Substitutions in a nanobody against a Paracoccaceae acylphosphatase

A tryptophan on a beta strand is the most distinctive residue of this binding site on an acylphosphatase from Paracoccaceae. Beside it lie a short loop and a helix bearing both leucines and acidic side chains. The binder is a nanobody (VHH). All structures and outcomes here are computed, so each change in binding is a prediction and not a measurement.

Target sequence: MAAIIHERFVLSGDVGAPEFPAWIARHAARLGLQARMGPRSAGRLELTVGGPPDLVDAMELGCSLGPIGVWVETVDRESIGPEGARNVP

Starting nanobody: QVKLQESGGGLVQPGGSLRLSCASSVPISSFTAMGWYRQAPGKQRELVAGIKLFDITNYADSVKGRFTISRDDAKNTVFLQMNSLTTEDTAVYYCNAQEYRRGRFSSYWGQGTQVTVSS

The predicted pose of the binder on its target:
Amino acid sequence: MAAIIHERFVLSGDVGAPEFPAWIARHAARLGLQARMGPRSAGRLELTVGGPPDLVDAMELGCSLGPIGVWVETVDRESIGPEGARNVP
Amino acid sequence: QVKLQESGGGLVQPGGSLRLSCASSVPISSFTAMGWYRQAPGKQRELVAGIKLFDITNYADSVKGRFTISRDDAKNTVFLQMNSLTTEDTAVYYCNAQEYRRGRFSSYWGQGTQVTVSS
């Protein structure tokens, strides 16, 4: 029985590079996770991630490092309920 | 208890060079990233240069080609070599270190060192 958690990540820093959302999607795919992009700006990027807890932790570490041209200063995580996880098709 | 101590700031003429050092009380190999930020009067703190795992570096556009970040794990120290300085580089420079451990992201800051570029 595999547990699935849903979390919202808030990435702060120099995170507005246009290629970063696609990089995030590829990172999630490599881990077998679902990820959904939320609001973004030059200094802030939000996403939601669903999957097994250990893989969600791996997703966070990868996001904190990011690709060349991106600098993540902080990552904040919060658990989200089933309503938040279902709010997108 | 992580402590970061900056040194190497000072007064320098335009066109000159300075080397900043950030000494860590713990092995810097334990950090996922270290970097230099600066804050000029009336401005927000901004990243100047960063170094992540596998020695991947990031630089602000305004300092590319002039500044170089490097690390010496044996000395637990990160350096910022600053060349071709201009008055726009005048700021307090802060060392930052980031640690990711067991799902916990932690950030540590030094107290800052003043860099003043003026005739």
């Amino acid at each position: 029985m595999a547990a699935i958690i849903h979390e919202r990540f808030v990435l702060s820093g120099d995170v507005g590079a246009p290629e970063f959302p696609a990089w995030i999607a590829r990172h999630a795919a490599r881990l077998g996770l679902q990820a959904r992009m939320g609001p973004r700006s030059a200094g802030r990027l939000e996403l939601t991630v669903g999957g097994p807890p250990d893989l969600v932790d791996a997703m966070e570490l990868g996001c904190s490092l990011g690709p060349i041209g991106v600098w993540v200063e902080t990552v904040d995580r919060e658990s989200i309920g089933p309503e938040g996880a279902r709010n997108v098709p | 208890q992580v402590k970061l101590q900056e040194s190497g700031g000072g007064l320098v003429q335009p066109g000159g060079s300075l080397r900043l050092s950030c000494a860590s009380s713990v092995p810097i190999s334990s950090f996922t990233a270290m970097g230099w930020y600066r804050q000029a009067p009336g401005k927000q703190r901004e990243l100047v240069a960063g170094i992540k795992l596998f020695d991947i570096t990031n630089y602000a556009d305004s300092v590319k080609g002039r500044f170089t970040i490097s690390r010496d794990d044996a000395k637990n120290t990160v350096f910022l070599q600053m060349n071709s300085l201009t008055t726009e580089d005048t700021a307090v420079y802060y060392c930052n270190a980031q640690e990711y451990r067991r799902g916990r992201f932690s950030s540590y800051w030094g107290q800052g060192t003043q860099v003043t570029v003026s005739s």

Numbering runs sequentially along each chain and follows no antibody scheme. In the starting model, the target's W71 is surrounded by the nanobody's A33, L47, K52 and N58, and hydrogen bonds to its framework residue Y37. CDR2 reaches the target's loop, while CDR3 spans the strand and the helix. Each candidate is made from the current lead, the best design so far, and compared with it. The starting nanobody is the first lead.

1. The first candidate combines T32R in CDR1 with Q98E and Y100F in CDR3, and is predicted to destabilize the complex strongly. In the lead, T32 grazes the target's L61 and L65, and Q98 hydrogen bonds to the target backbone at V72 and E73. Y100 lies against the target's E60 and L61 and bonds to the backbone of D57. The candidate cannot be placed reliably on the target, so its contacts are unknown, and no one substitution can be blamed.

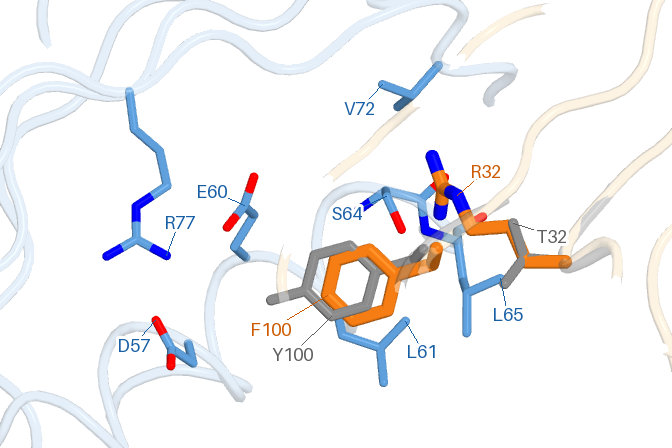
Y100F and T32R are overlaid on the lead's pose, with old side chains in gray, new ones in orange, and target residues including D57, E60, L61 and L65 in blue. Throughout, dashed lines are the polar contacts of just the one model drawn; some don't hold up in repeat predictions, and the text doesn't count them.

2. G50T, in CDR2, is predicted to destabilize the complex severely. G50 only just reaches the target's W71, and the threonine variant has no dependable modelled position. A glycine with little contact can still matter by leaving space, and a branched side chain here probably crowds the tryptophan or the nanobody residues around it.

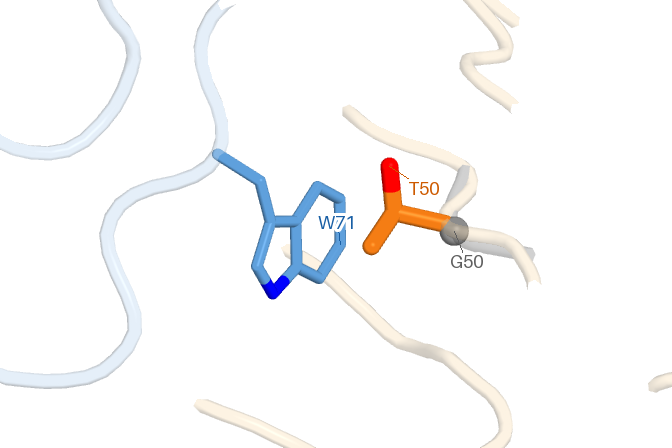
G50T is superimposed on the lead's pose beside the target's W71.

3. With K52Y in CDR2, the prediction is a large destabilization. K52 rests against the target's L65 and W71 while hydrogen bonding to the backbone of L65, P67 and V70. Lysine suits such a spot because its flexible carbon chain ends in an ammonium group that can donate to several carbonyl oxygens at once. Tyrosine presumably cannot do the same, although the model is too uncertain to show what it does instead.

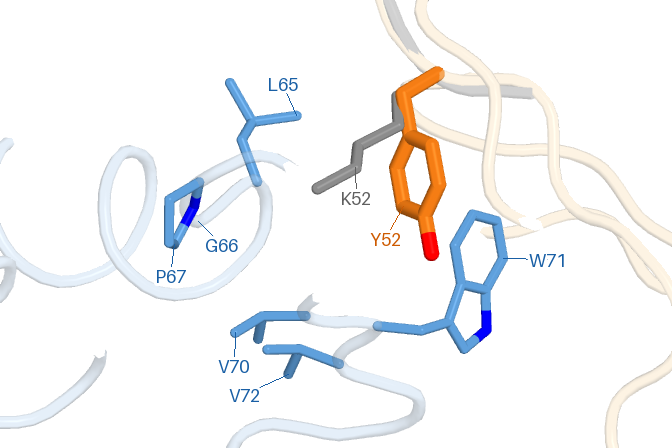
K52Y is laid onto the lead's pose near the target's L65, P67, V70 and W71.

4. N58D in CDR2, together with Y100F and G103T in CDR3, is predicted to destabilize the complex greatly. N58 lies against the target's W71 and hydrogen bonds to the backbone of V70, while G103 brushes the target's E60. Aspartate lacks asparagine's amide donor, which could cost that backbone bond. With no trustworthy structure and three simultaneous substitutions, this is only one possible cause.

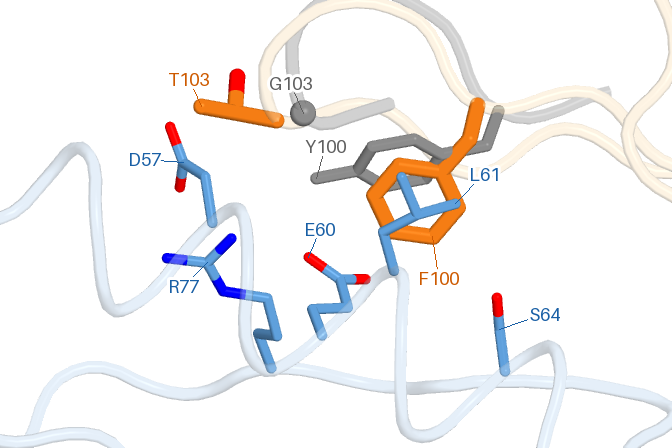
Y100F and G103T appear with the target's D57, E60, L61, S64 and R77.

5. This candidate carries I51G and L53Y in CDR2 and F105V in CDR3, and its complex is predicted to be far less stable. In the lead, I51 has marginal contact with the target's W71, L53 meets the target's L65, and F105 covers the target's S64, E73 and T74. All three side chains change considerably in size, but the new binding geometry is unresolved and their effects cannot be separated.

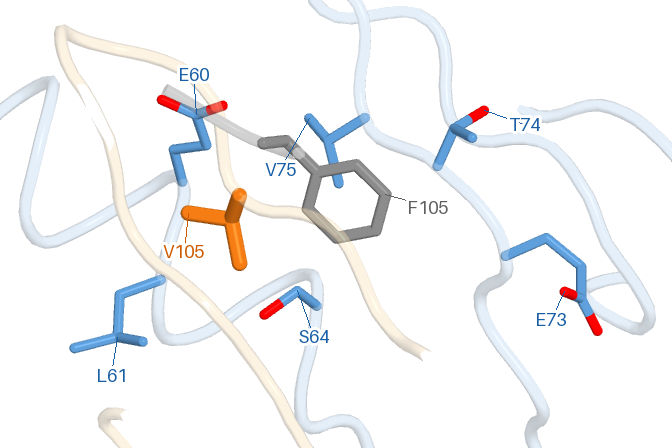
F105V is shown among the target's E60, L61, S64, E73, T74 and V75.

6. T32L, in CDR1, is predicted to destabilize the complex. T32 sits at the edge of the target's L61 and L65, so another leucine might seem a natural way to extend the hydrophobic contact. No reliable arrangement emerges, however. The position may have too little room for a longer side chain, or threonine may help to shape CDR1.

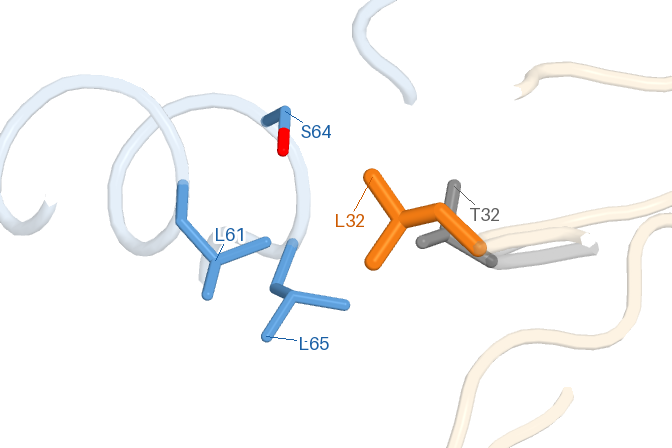
T32L is shown next to the target's L61, S64 and L65.

7. For F105W in CDR3, the prediction is a less stable complex. F105 lies between the target's helix, at S64, and its strand, at E73 and T74. The larger indole may fit poorly there, though the variant's own contacts cannot be established.

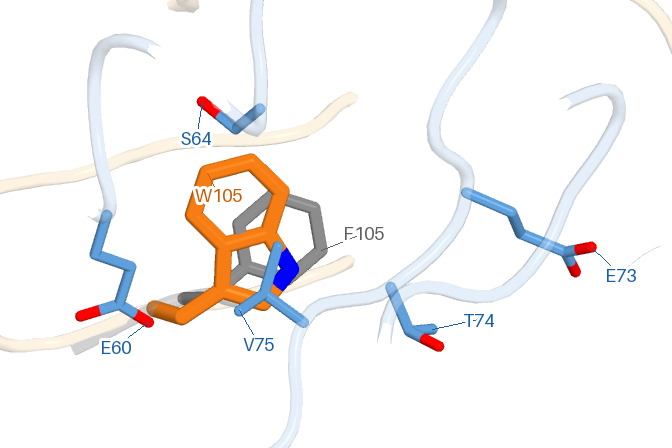
F105W appears with the target's E60, S64, E73, T74 and V75.

8. Y100E, in CDR3, is predicted to destabilize the complex sharply. The tyrosine ring lies on the target's E60 and L61, close to D57. The candidate gives no credible docked structure, but the chemistry suggests a reason: glutamate offers less nonpolar surface to the leucine and brings a negative charge to an already acidic helix.

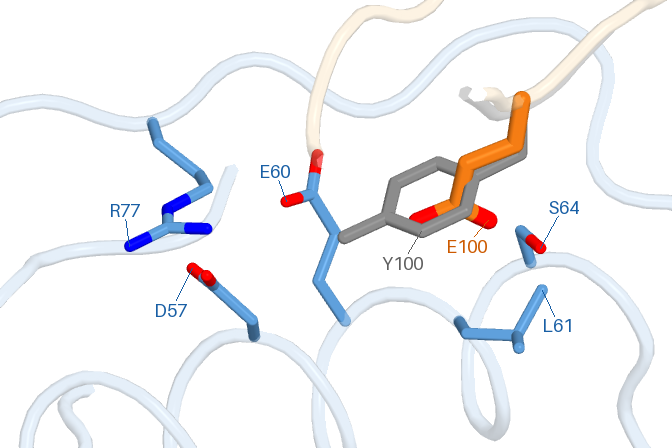
Y100E is overlaid on the lead's pose near the target's D57, E60 and L61.

9. The CDR2 substitution K52W is predicted to leave the complex much less stable. As with tyrosine at this position, the nanobody cannot be positioned with confidence. The two results suggest that aromatic bulk beside the target's L65 and W71 does not make up for lysine's hydrogen bonds to the backbone.

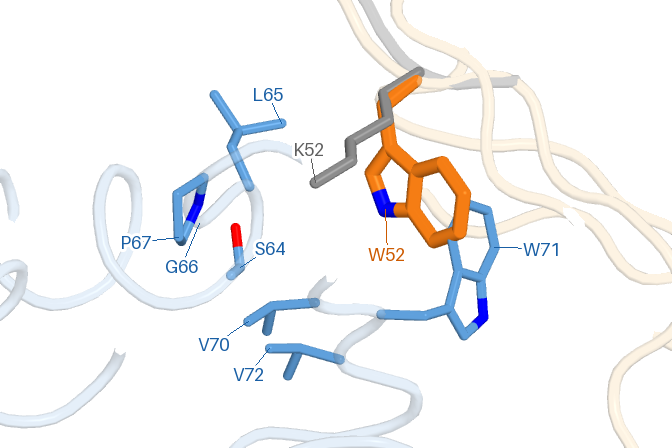
K52W is superimposed on the lead's pose among the target's L65, G66, P67, V70 and W71.

10. I51F, in CDR2, is predicted to destabilize the complex heavily. I51 hardly meets the target's W71 and the new contacts are uncertain, so the interface offers little explanation. This position usually points into a nanobody's core, where a rigid ring could disturb the strand that carries K52.

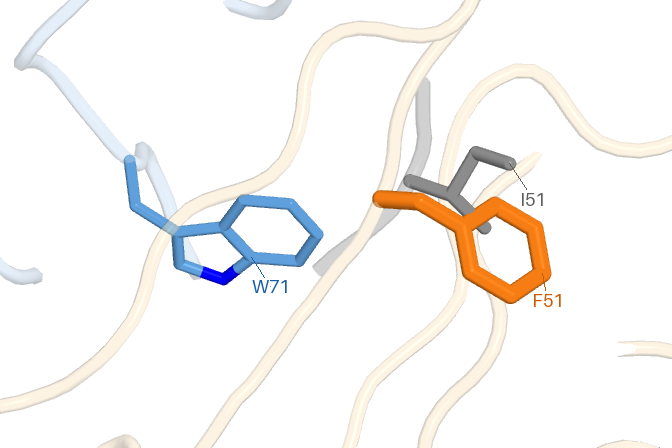
I51F is shown with the target's W71.

11. A33I, G50A and Y100R, one in each CDR, together bring a large predicted destabilization. A33 and G50 both border the target's W71, so enlarging them may squeeze its pocket, while arginine removes the ring that lies on the target's L61. No dependable structure distinguishes these possibilities. The starting nanobody remains the current lead.

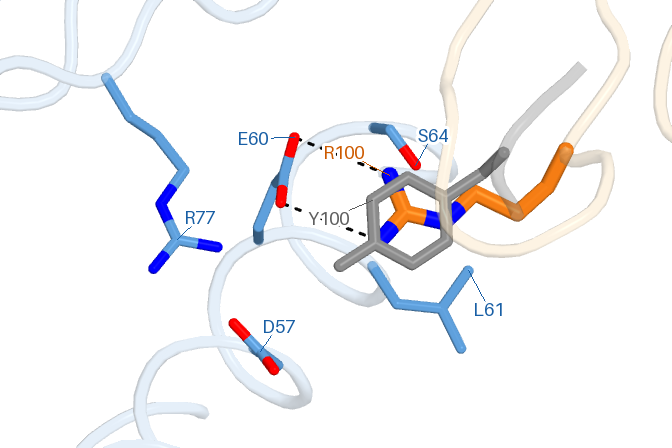
Y100R appears beside the target's D57, E60, L61, S64 and R77.

12. Q98H, in CDR3, is predicted to stabilize the complex. Glutamine bonds to the target backbone at V72 and E73, whereas histidine keeps only the E73 bond and also presses against that residue. Elsewhere, the nanobody's I56 gains contact with the target's I68, and F105 loses its contact with the target's E73 and T74. A compact ring that both hydrogen bonds and packs may suit this strand better than a flexible amide. Q98H is carried forward in the new lead.

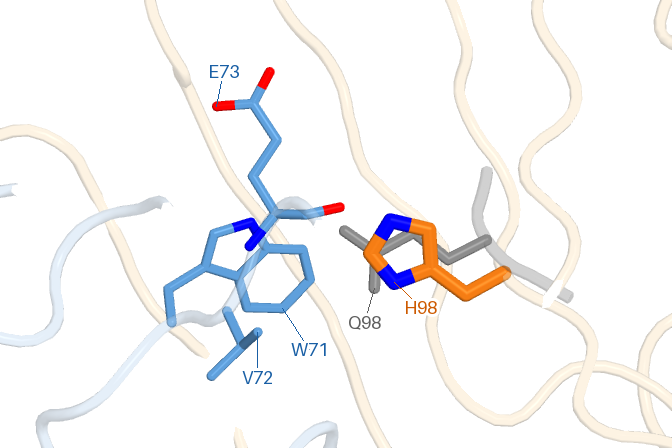
Q98H is shown alongside the target's W71, V72 and E73.

13. Y100F on its own is predicted to stabilize the complex. Removing the hydroxyl ends the hydrogen bond to the target's D57 backbone, but the ring still lies against D57, E60 and L61. The nanobody's F105 also picks up the target's T74 and V75. The lost bond perhaps did not repay the cost of stripping water from the hydroxyl. Candidates 1 and 4 also contain Y100F, so their losses probably reflect the accompanying substitutions, although they also lack H98. Y100F joins the current lead.

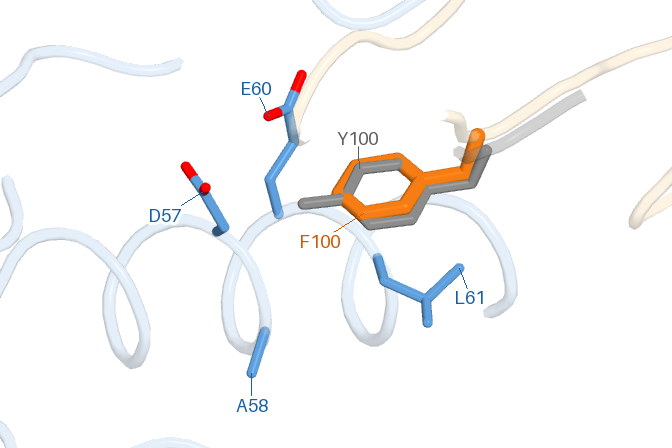
Y100F is shown against the target's D57, A58, E60 and L61.

14. L53I in CDR2, with R101Y and F105V in CDR3, is predicted to leave the stability of the complex about unchanged. I53 meets the target's L65 as leucine does, and neither residue at 101 makes a lasting contact. V105 touches the target's E60 in place of S64, T74 and V75, while F100 lets go of E60. The nanobody's R104 comes to rest against the target's R77, putting like charges close together. Gains and losses may cancel, and the current lead stays.

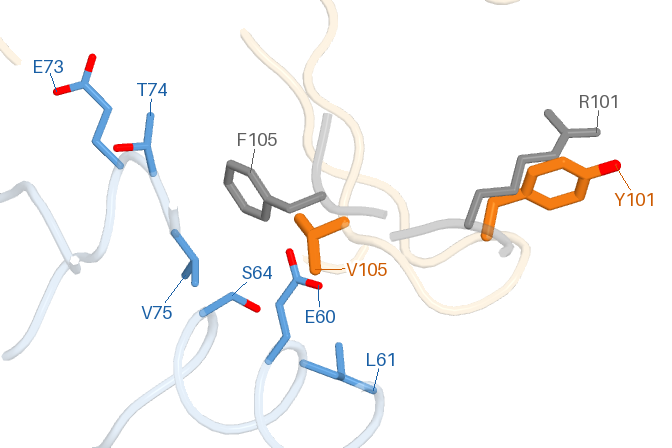
F105V and R101Y appear with target residues including E60, S64, T74 and V75.

15. Combining R101Y and F105V with the CDR1 substitution F31L is predicted to stabilize the complex. Positions 31 and 101 have no persistent target contact before or after. V105 gives up the target's T74 and V75, lies against its E60, L61 and S64, and hydrogen bonds to E60 through its own backbone. R104 again meets the target's R77, and F100 loses contact with the target's D57 and E60. The smaller valine may let CDR3 settle against the helix, but candidate 14 has it too. The difference could come from adding F31L or from retaining L53. All three substitutions pass into the current lead.

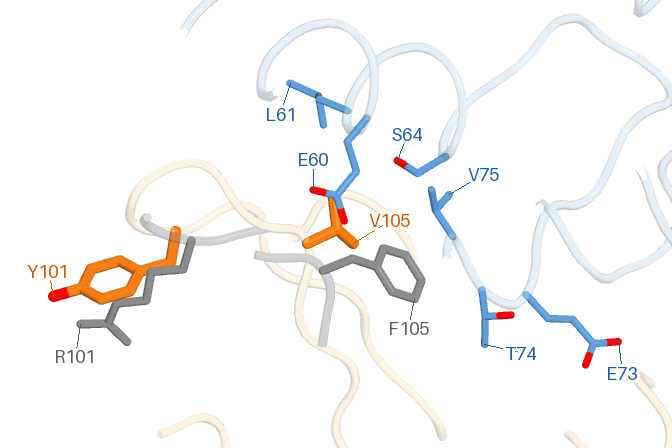
F105V and R101Y are shown with target residues including E60, L61 and S64.

16. R104Y, in CDR3, is predicted to destabilize the complex strongly. Removing a positive charge beside the target's R77 might look helpful, but arginine also packs against that residue, and tyrosine finds no steady partner. The backbone hydrogen bond from V105 to the target's E60 disappears as well. Arginine probably helps hold CDR3 against the acidic helix, outweighing any repulsion from R77.

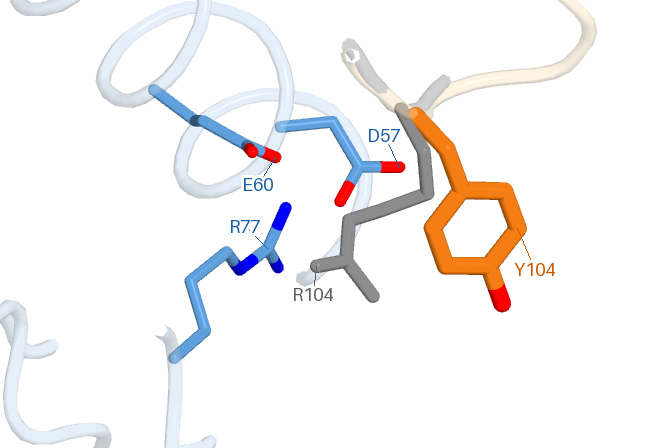
R104Y is shown near the target's D57, E60 and R77.

17. G50P, in CDR2, gives a large predicted loss of stability. Proline packs against the target's W71, as the nanobody's Y37 and H98 now do, and T32 gains contact with the target's L61. N58, however, no longer lies against the tryptophan. Added contacts need not mean a better fit: as with threonine here, a side chain may intrude on the pocket, and proline could also distort the nanobody's strand. The lead keeps its glycine.

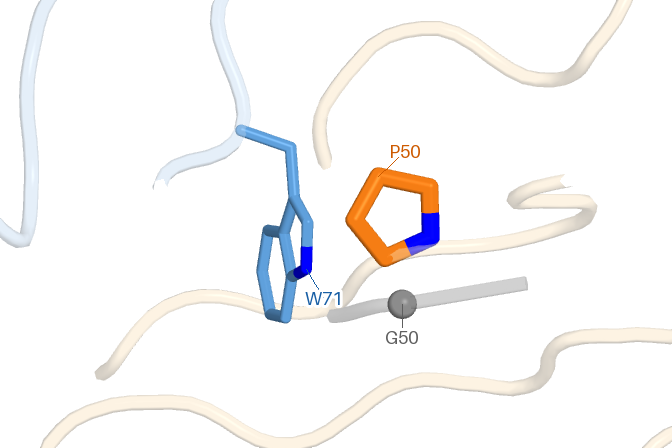
G50P appears beside the target's W71.

18. S106H, in CDR3, is predicted to stabilize the complex. Neither serine nor histidine touches the target consistently, and the neighbouring V105 loses its contact with the target's L61, so the contacts do not explain the gain. This candidate becomes the current lead.

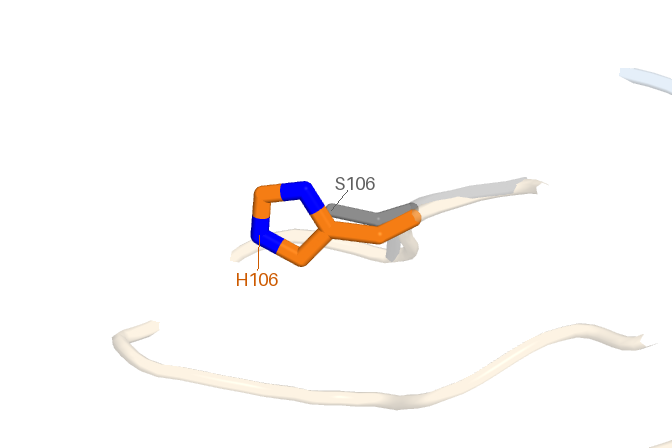
S106H is shown with no target residue near enough to be drawn.

Candidate 18 is the best design overall. It carries F31L, Q98H, Y100F, R101Y, F105V and S106H, and is predicted to form a far more stable complex than the starting nanobody, with a confidently modelled interface.

Final nanobody: QVKLQESGGGLVQPGGSLRLSCASSVPISSLTAMGWYRQAPGKQRELVAGIKLFDITNYADSVKGRFTISRDDAKNTVFLQMNSLTTEDTAVYYCNAHEFYRGRVHSYWGQGTQVTVSS

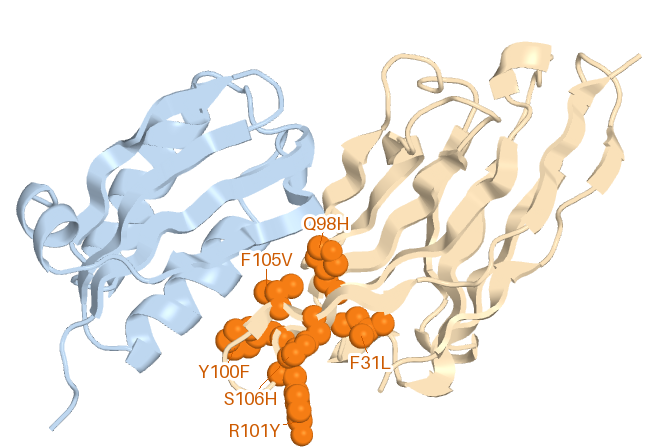
The whole final complex is shown with the target in pale blue, the nanobody in pale orange, and side chains that differ from the start as orange spheres.

The predictions favor a binder that leaves room for the target's W71 and hydrogen bonds to the backbone around it. The nanobody's A33, Y37, L47, K52 and N58 line that pocket, with glycine preferred at 50. Lysine at 52 and asparagine at 58 engage the loop backbone, while the hydrophobic L53 and I56 cover the target's L65 and I68. Histidine is preferred to glutamine at 98, against the target's E73, which also forms a salt bridge with the framework residue R45 in the final model.

Along the target's helix, the predictions favor phenylalanine at 100 against L61, and arginine at 104, which forms a salt bridge with D57 in the final model. Valine at 105 fits against the target's E60 and S64, though its benefit appears only together with F31L and R101Y. Histidine at 106 is favored without any steady contact.

The predictions argue against adding a side chain at nanobody position 50, placing aromatic rings at 51, 52 or 104, or putting an acid at 100. Leucine at 32 and tryptophan at 105 are also disfavored, though less strongly.